Mutations in a nanobody against a Streptococcus ACT domain-containing protein

Target, an ACT domain-containing protein from Streptococcus (possibly one domain of it): MEKTTFFSSGQTVRHLVIDLPKDRKDEKLIRHILHQFCRDIELVSLKSGHSGEHLTLTYQIDLNSDDDDVLLTDELVKHIADIDISMTKLAKKKKNL

Starting nanobody, numbered sequentially rather than by an antibody scheme: QVQLVETGGGLVQAGGSLRLSCAASGNNFSIYTLGWYRQAPGKQRELVAAILSDGTTDYADSVQGRFTISRDNAKNAVYLQMNSLTPEDTAVYFCNAILILRGDAIIASNYWGQGTQVTVSS

Predicted structure:
Amino acid sequence: MEKTTFFSSGQTVRHLVIDLPKDRKDEKLIRHILHQFCRDIELVSLKSGHSGEHLTLTYQIDLNSDDDDVLLTDELVKHIADIDISMTKLAKKKKNL
Amino acid sequence: QVQLVETGGGLVQAGGSLRLSCAASGNNFSIYTLGWYRQAPGKQRELVAAILSDGTTDYADSVQGRFTISRDNAKNAVYLQMNSLTPEDTAVYFCNAILILRGDAIIASNYWGQGTQVTVSS
């Protein structure tokens, strides 16, 4: 059975939540790193923490390869101190209208 | 939201001992790998010792047998006992907490303290 990475079982699509200190303005660096590993990047939300000290970025991304999830997260934590990352798989069949 | 605070640095004569402490506030770090890094002036930050959540330890070759890392999960703390100190151990010492979980989800974080100075005089 032939498949393409865009429509296979959602193996490459991820929900990515990044929490980081607000005053460091690391968003451009994050986006640069994401472009190295992702064929598609959508910023879903950007939220300030209630105390105002942290920024939470929520992305939906489509990785170039399923195996790139570890490499992407490793690059993010390597280059950005005091970062929290949560990445979960997002099923392609979820009917995201 | 997480702060790591190092204490116990100072000036000590060669051959002496010093104990560093690092306390974490915020998250419970029982599942984190905790560690100590150091940076001497003009040099890169280097790993000194790490202790995994299961108690497994790893040491730089230069400190093996002289330094001991330990953790107290109830106090959310990590320690570095430094014995037989030499001037080459002079550096700023940094506490580190890192989590990488790889399963159906990936959870990763990497936190640093501000550092504590250790100076070993000859």

The structures and effects here are computational: a prediction, not an assay, decided each outcome.

Step 1. S109P replaced Ser109 in the binder's CDR3 loop, which lay against target Asp84 and hydrogen-bonded to it. In terms of predicted binding, the mutation made the binder inferior to the starting design, which remained the template, the best design so far. Pro109 held no steady contact, and the binder shifted, gaining contacts with target Lys78 and Asp23 but losing its Arg102 salt bridge to target Asp74 and its Ala108 backbone hydrogen bond to target Ile85. Proline's constrained backbone probably paired poorly with the target strand.

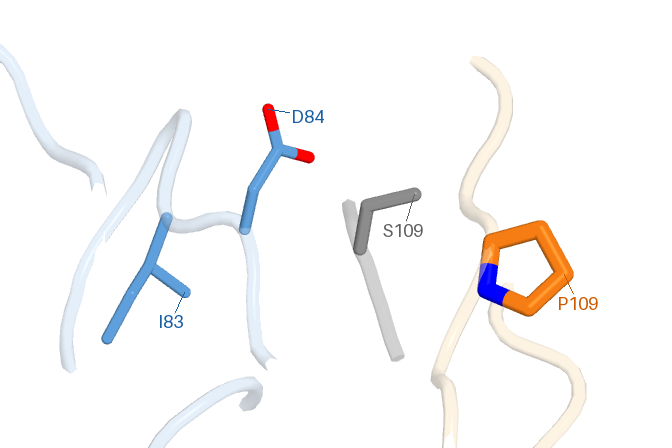
S109P beside target Ile83 and Asp84, with the old side chain gray, the new one orange and target residues blue. Here and below, any dashes link polar atoms that lie close in one sampled model; the discussion ignores those that don't recur across predictions.

Step 2. I100F, D104E, I106E and S109N changed CDR3 together. Binder Ile100 and Asp104 had grazed target Asp74 and Lys89, respectively, and Ser109 had bonded to target Asp84. Binder Ile106 had rested on the target helix at Asp69, Val70 and Thr73, its backbone bonded to target Met87. The variant was expected to bind far less tightly than the template. It could not be placed reliably. A glutamate near target Asp69 may have been repelled, though no mutation was isolated.

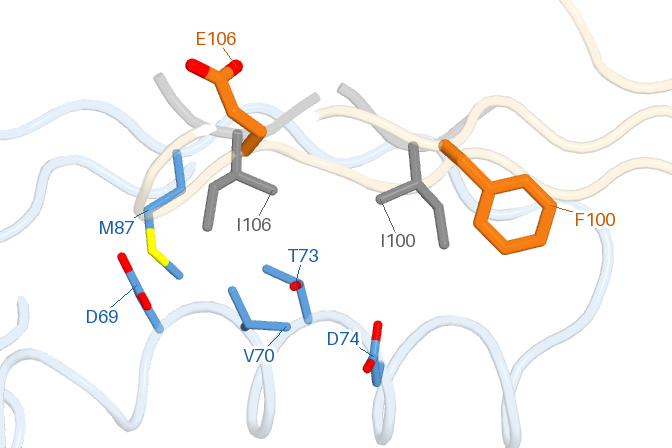
I106E and I100F laid onto the template's pose, near target Asp69, Val70, Thr73, Asp74 and Met87.

Step 3. I100R replaced the CDR3 isoleucine that only brushed target Asp74. The result was a predicted affinity gain, and the variant became the template. Arg100 formed a salt bridge with that aspartate, so a positive charge apparently suited this acidic helix face better than a hydrocarbon did.

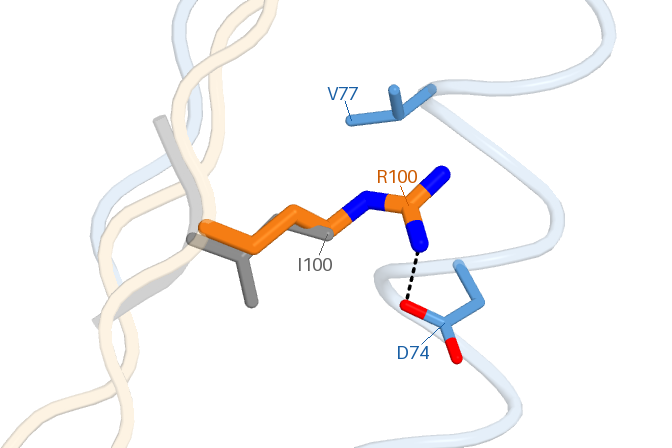
I100R beside target Asp74 and Val77.

Step 4. N28T in CDR1 and L52D in CDR2 altered residues with no lasting target contact. They came with A105G and S109G in CDR3, where alanine had skimmed target Met87 and Thr88 and serine had bonded to target Asp84. This combination greatly worsened modelled binding and was dropped. No dependable pose emerged, perhaps because two glycines left CDR3 too flexible, although the other mutations could have contributed.

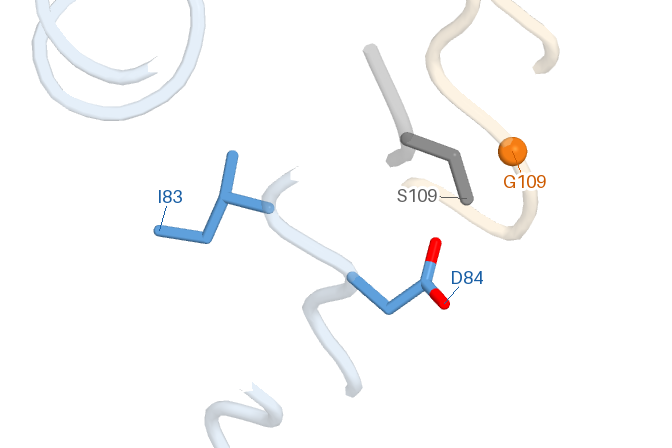
S109G beside target Ile83 and Asp84.

Step 5. R102P removed a CDR3 arginine that leaned on target Val70 and formed a salt bridge with target Asp74. In predicted binding, this made the binder far inferior to the template. Pro102 kept neither interaction. Losing both reach and charge was the likely cause, and proline may also have distorted the loop.

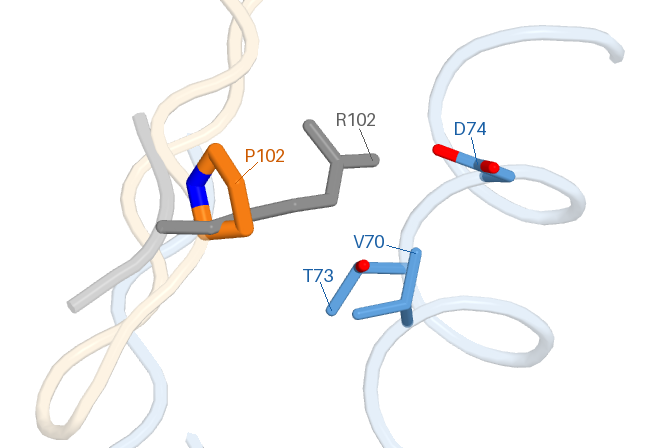
R102P beside target Val70, Thr73 and Asp74.

Step 6. R102W exchanged the same arginine, the partner of target Val70 and Asp74, for a large aromatic residue. With it, the binder was expected to bind less tightly, so the template kept Arg102. Tryptophan still covered target Val70 but could not form the salt bridge. That surviving contact may explain why it cost less than proline.

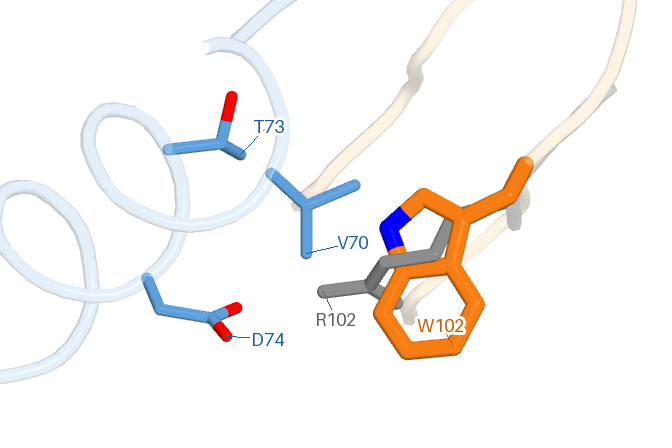
R102W beside target Val70, Thr73 and Asp74.

Step 7. R100K, R102Y, I106T and A108G altered both binder arginines paired with target Asp74, the isoleucine lying against the target helix and Met87, and the alanine whose backbone bonded to target Ile85. The variant showed a large predicted affinity loss against the template. Its placement was too uncertain for contacts to explain this. Removing Arg102 had been costly alone, but its share here was unknown.

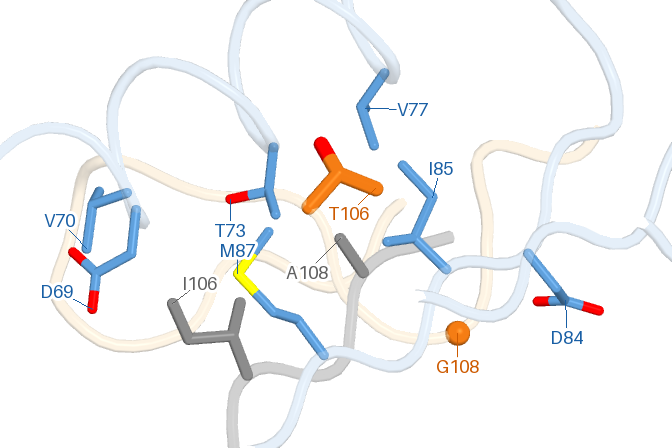
I106T and A108G laid onto the template's pose, with target residues including Val70, Thr73, Ile85 and Met87.

Step 8. Y111H changed the last CDR3 residue, a tyrosine that lay against target Asp82 and Asp84 and hydrogen-bonded to the latter. The mutation improved modelled binding and joined Arg100 in the template. His111 kept the contact with target Asp82 and the bond to Asp84. No new interaction explained the gain, though the smaller polar ring may have fitted more easily beside the two aspartates.

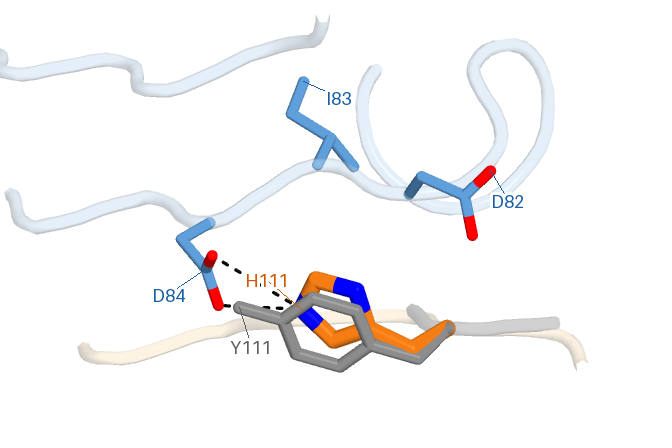
Y111H beside target Asp82, Ile83 and Asp84.

Step 9. H111V replaced that histidine, which touched target Asp82 and bonded to Asp84, with a branched hydrocarbon. For binding the target, it was predicted to be far inferior to the template. Val111 scarcely reached target Asp82 and lost the hydrogen bond, while binder Arg102 gained a salt bridge to target Asp69. The acidic strand seemed to need a polar partner here.

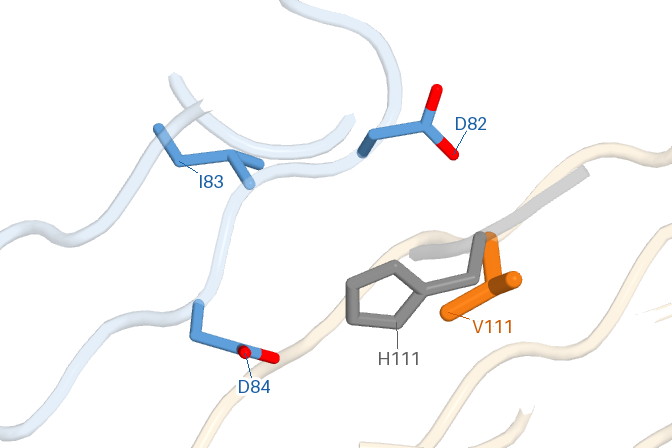
H111V beside target Asp82, Ile83 and Asp84.

Step 10. I31L and L34M changed CDR1 residues that had no steady hold on the target. Alongside them, R100K changed the CDR3 partner of target Asp74, and A105S a residue in light contact with target Met87 and Thr88. The binder was expected to bind more tightly, and all four mutations entered the template. Lys100 kept the salt bridge, Ser105 stayed peripheral, and the CDR1 pair remained unengaged. The contacts therefore neither explained the gain nor singled out a mutation.

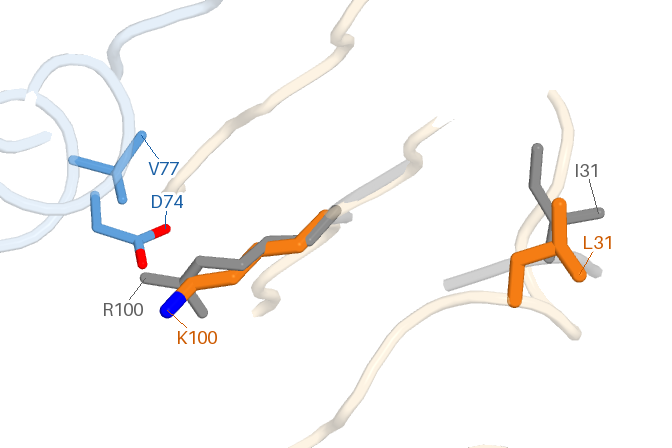
R100K and I31L, with target Asp74 and Val77.

Step 11. A108F enlarged the CDR3 alanine that met target Ile85 through a backbone hydrogen bond. The outcome was a large loss of predicted affinity relative to the template. Phe108 kept that bond and added contacts with target Thr73 and Val77, while binder Ser109, by now only resting on target Asp84 in the template, regained its hydrogen bond there. These additions did not account for the loss. Possibly the ring crowded the target helix.

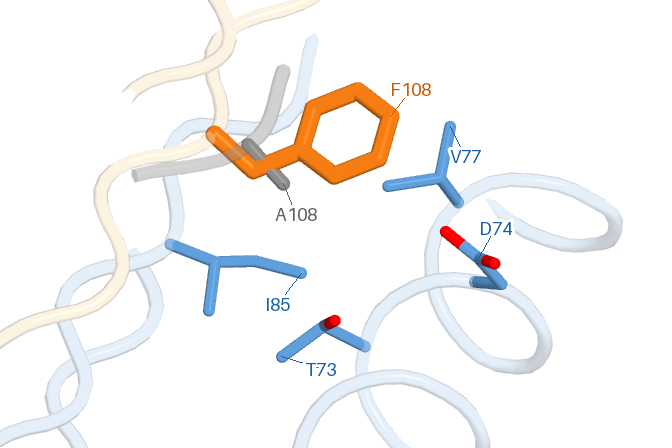
A108F beside target Thr73, Asp74, Val77 and Ile85.

Step 12. N110D replaced a CDR3 asparagine that touched target Val77, hydrogen-bonded to its backbone, and paired main chain to main chain with target Asp82 and Ile83. This change sharply worsened computed binding and was not kept. Asp110 retained everything except the bond to target Val77, but the pose shifted and binder Trp112 left target Ala81, despite added contacts with target Asp84 and Ile85. Aspartate cannot donate a side-chain hydrogen bond to a backbone carbonyl, which probably mattered, as may its charge on this acidic surface.

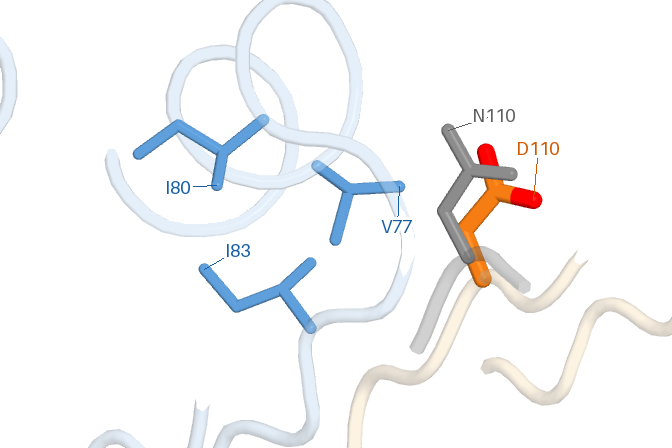
N110D beside target Val77, Ile80 and Ile83.

Step 13. S109L put a larger, nonpolar residue in place of the CDR3 serine resting on target Asp84. In predicted binding, the result was far inferior to the template. Leu109 still touched that aspartate, but binder Ile107 lost contact with target Ser86, and binder Trp112 with target Ala81. The added bulk may have loosened the fit on either side.

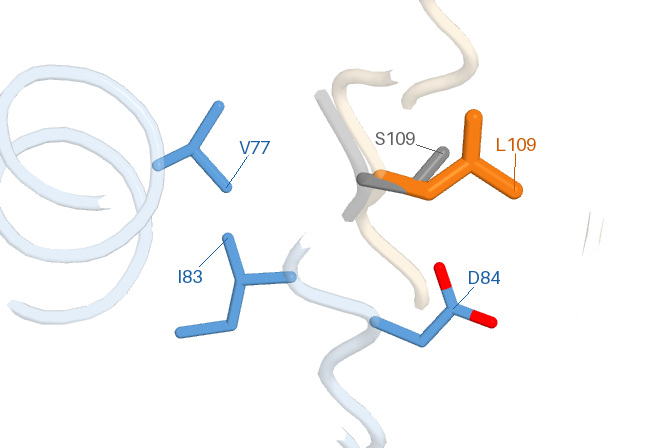
S109L beside target Val77, Ile83 and Asp84.

Step 14. S105T, I107V, A108W and S109G changed CDR3 residues that had, respectively, skimmed target Met87 and Thr88, touched Ser86, bonded to the Ile85 backbone and rested on Asp84. With these mutations, the binder was expected to bind much less tightly than the template. No trustworthy pose was found. Tryptophan at binder position 108 may have repeated phenylalanine's difficulty, but its effect could not be separated from the rest.

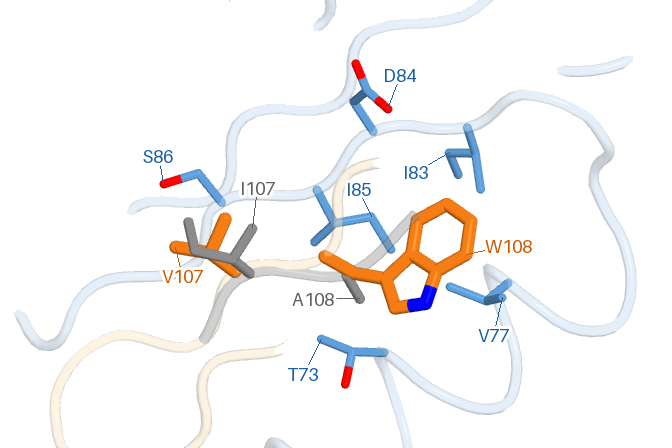
A108W and I107V, with target residues including Thr73, Val77, Ile85 and Ser86.

Step 15. A108T gave a small, branched side chain to the binder position whose backbone bonded to target Ile85. Predicted affinity fell far below the template's. Thr108 kept the bond and touched target Val77, and binder Ser109 bonded to target Asp84. However, binder Asn110 no longer nestled against target Val77, nor Trp112 against target Ala81. Even modest extra bulk seemed to unsettle neighbouring contacts.

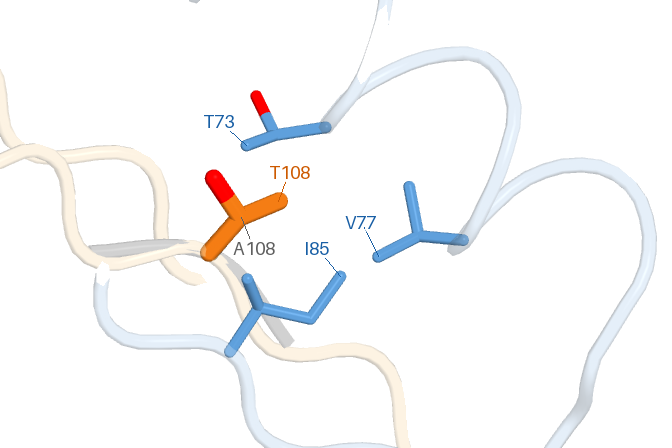
A108T beside target Thr73, Val77 and Ile85.

Step 16. K100V, S105T, S109R and N110D replaced the binder's lysine paired with target Asp74, its serines near target Thr88 and Asp84, and its asparagine bonded to target Val77. Together they greatly worsened modelled binding, leaving the template unchanged. Thr105 gained a hydrogen bond to target Thr88, and Arg109 a salt bridge to target Asp84. Against that, the target lost its salt bridge at Asp74, its hydrogen bond at Val77 and its contacts at Ser86 and Ala81. The losses presumably outweighed the gains, consistent with N110D alone.

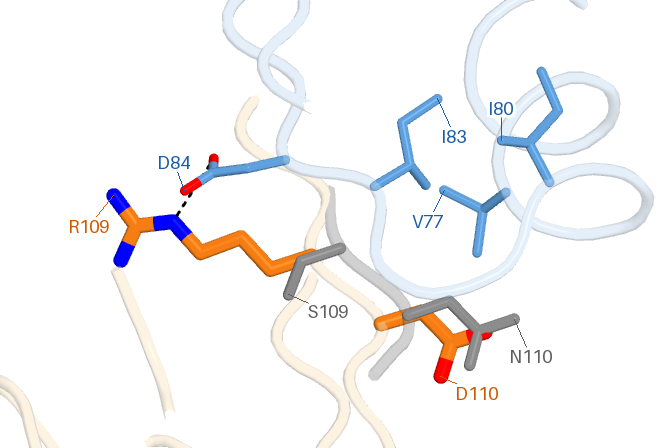
N110D and S109R beside target Val77, Ile80, Ile83 and Asp84.

Step 17. A108Y placed a polar aromatic ring on the binder residue paired with the backbone of target Ile85. The binder's predicted hold on the target was far inferior to the template's. Tyr108 kept the pairing and reached target Val77, and binder Ser109 again bonded to target Asp84. Meanwhile, binder Asn110 lost both its interactions with target Val77, and His111 came away from target Asp82. The ring probably competed with the asparagine for room.

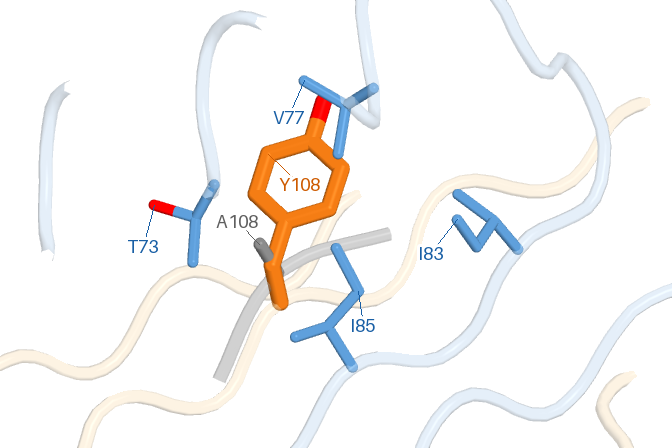
A108Y beside target Thr73, Val77, Ile83 and Ile85.

Step 18. K100R and H111Y restored earlier binder residues at the positions engaging target Asp74 and target Asp82 and Asp84, while S105G and S109G removed the serine side chains near target Thr88 and Asp84. This variant was expected to bind far less tightly than the template. Its position on the target was unresolved. Since Arg100 and Tyr111 had been tolerated together before, the glycines were the likelier cause, though neither was tested alone.

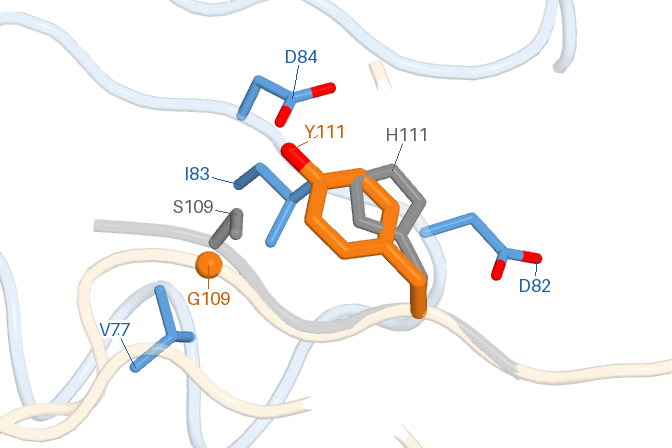
H111Y and S109G laid onto the template's pose, near target Val77, Asp82, Ile83 and Asp84.

Step 19. I106V, I107T, A108D and S109G rewrote the CDR3 stretch that ran along target Met87, Ser86, Ile85 and Asp84, with binder Ile106 also touching the target helix. A large predicted affinity loss followed, and the template stood. With no reliable pose, the cause stayed open. Reduced hydrophobic surface, a new negative charge and a looser backbone were all plausible.

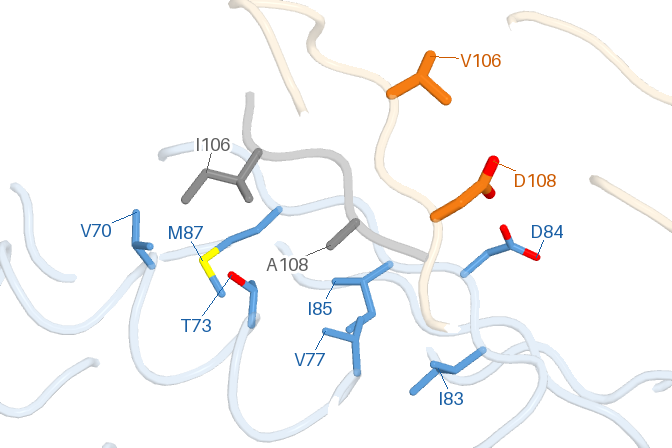
I106V and A108D laid onto the template's pose, with target residues including Val70, Thr73, Ile85 and Met87.

The best design overall was the template from step 10, which differed from the start by I31L, L34M, I100K, A105S and Y111H. Its predicted binding was far better than the starting design's, and its interface was modelled with confidence.

Final sequence: QVQLVETGGGLVQAGGSLRLSCAASGNNFSLYTMGWYRQAPGKQRELVAAILSDGTTDYADSVQGRFTISRDNAKNAVYLQMNSLTPEDTAVYFCNAILKLRGDSIIASNHWGQGTQVTVSS

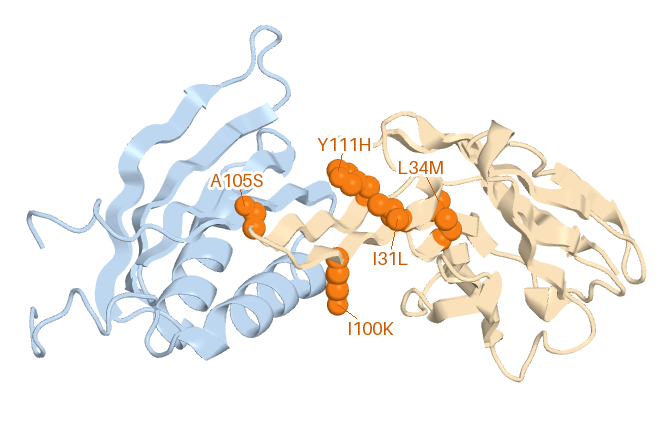
The whole final complex, with the target pale blue, the binder pale orange and side chains that differ from the start as orange spheres.

The predictions favored a CDR3 that ran along the target strand from Asp82 to Met87, held by backbone hydrogen bonds from binder positions 106, 108 and 110 and framework Trp112. On the side facing the target helix, they favored a small alanine at binder position 108 and an asparagine at 110, able to donate a hydrogen bond to target Val77. Hydrophobic Ile106 also met that helix, and Ile107 met target Ser86, though neither binder residue was mutated alone. Beside the target's strand aspartates, a small polar serine at 109 and a hydrogen-bonding histidine at 111 fared best. Outside this stretch, binder Gln1 bonded to target Asp19 and His54, but its importance went untested.

Near the acidic helix, the predictions favored positive charge on the binder: lysine or arginine at 100 to pair with target Asp74, and arginine at 102, although its only steady contact in the final model was with target Val70. They disfavored proline at 102 or 109, tryptophan at 102, leucine at 109, aspartate at 110, valine at 111 and every larger residue tried at 108, even those that added contacts. Every variant with a new glycine between binder positions 105 and 109 also fared much worse, though always in company with other mutations.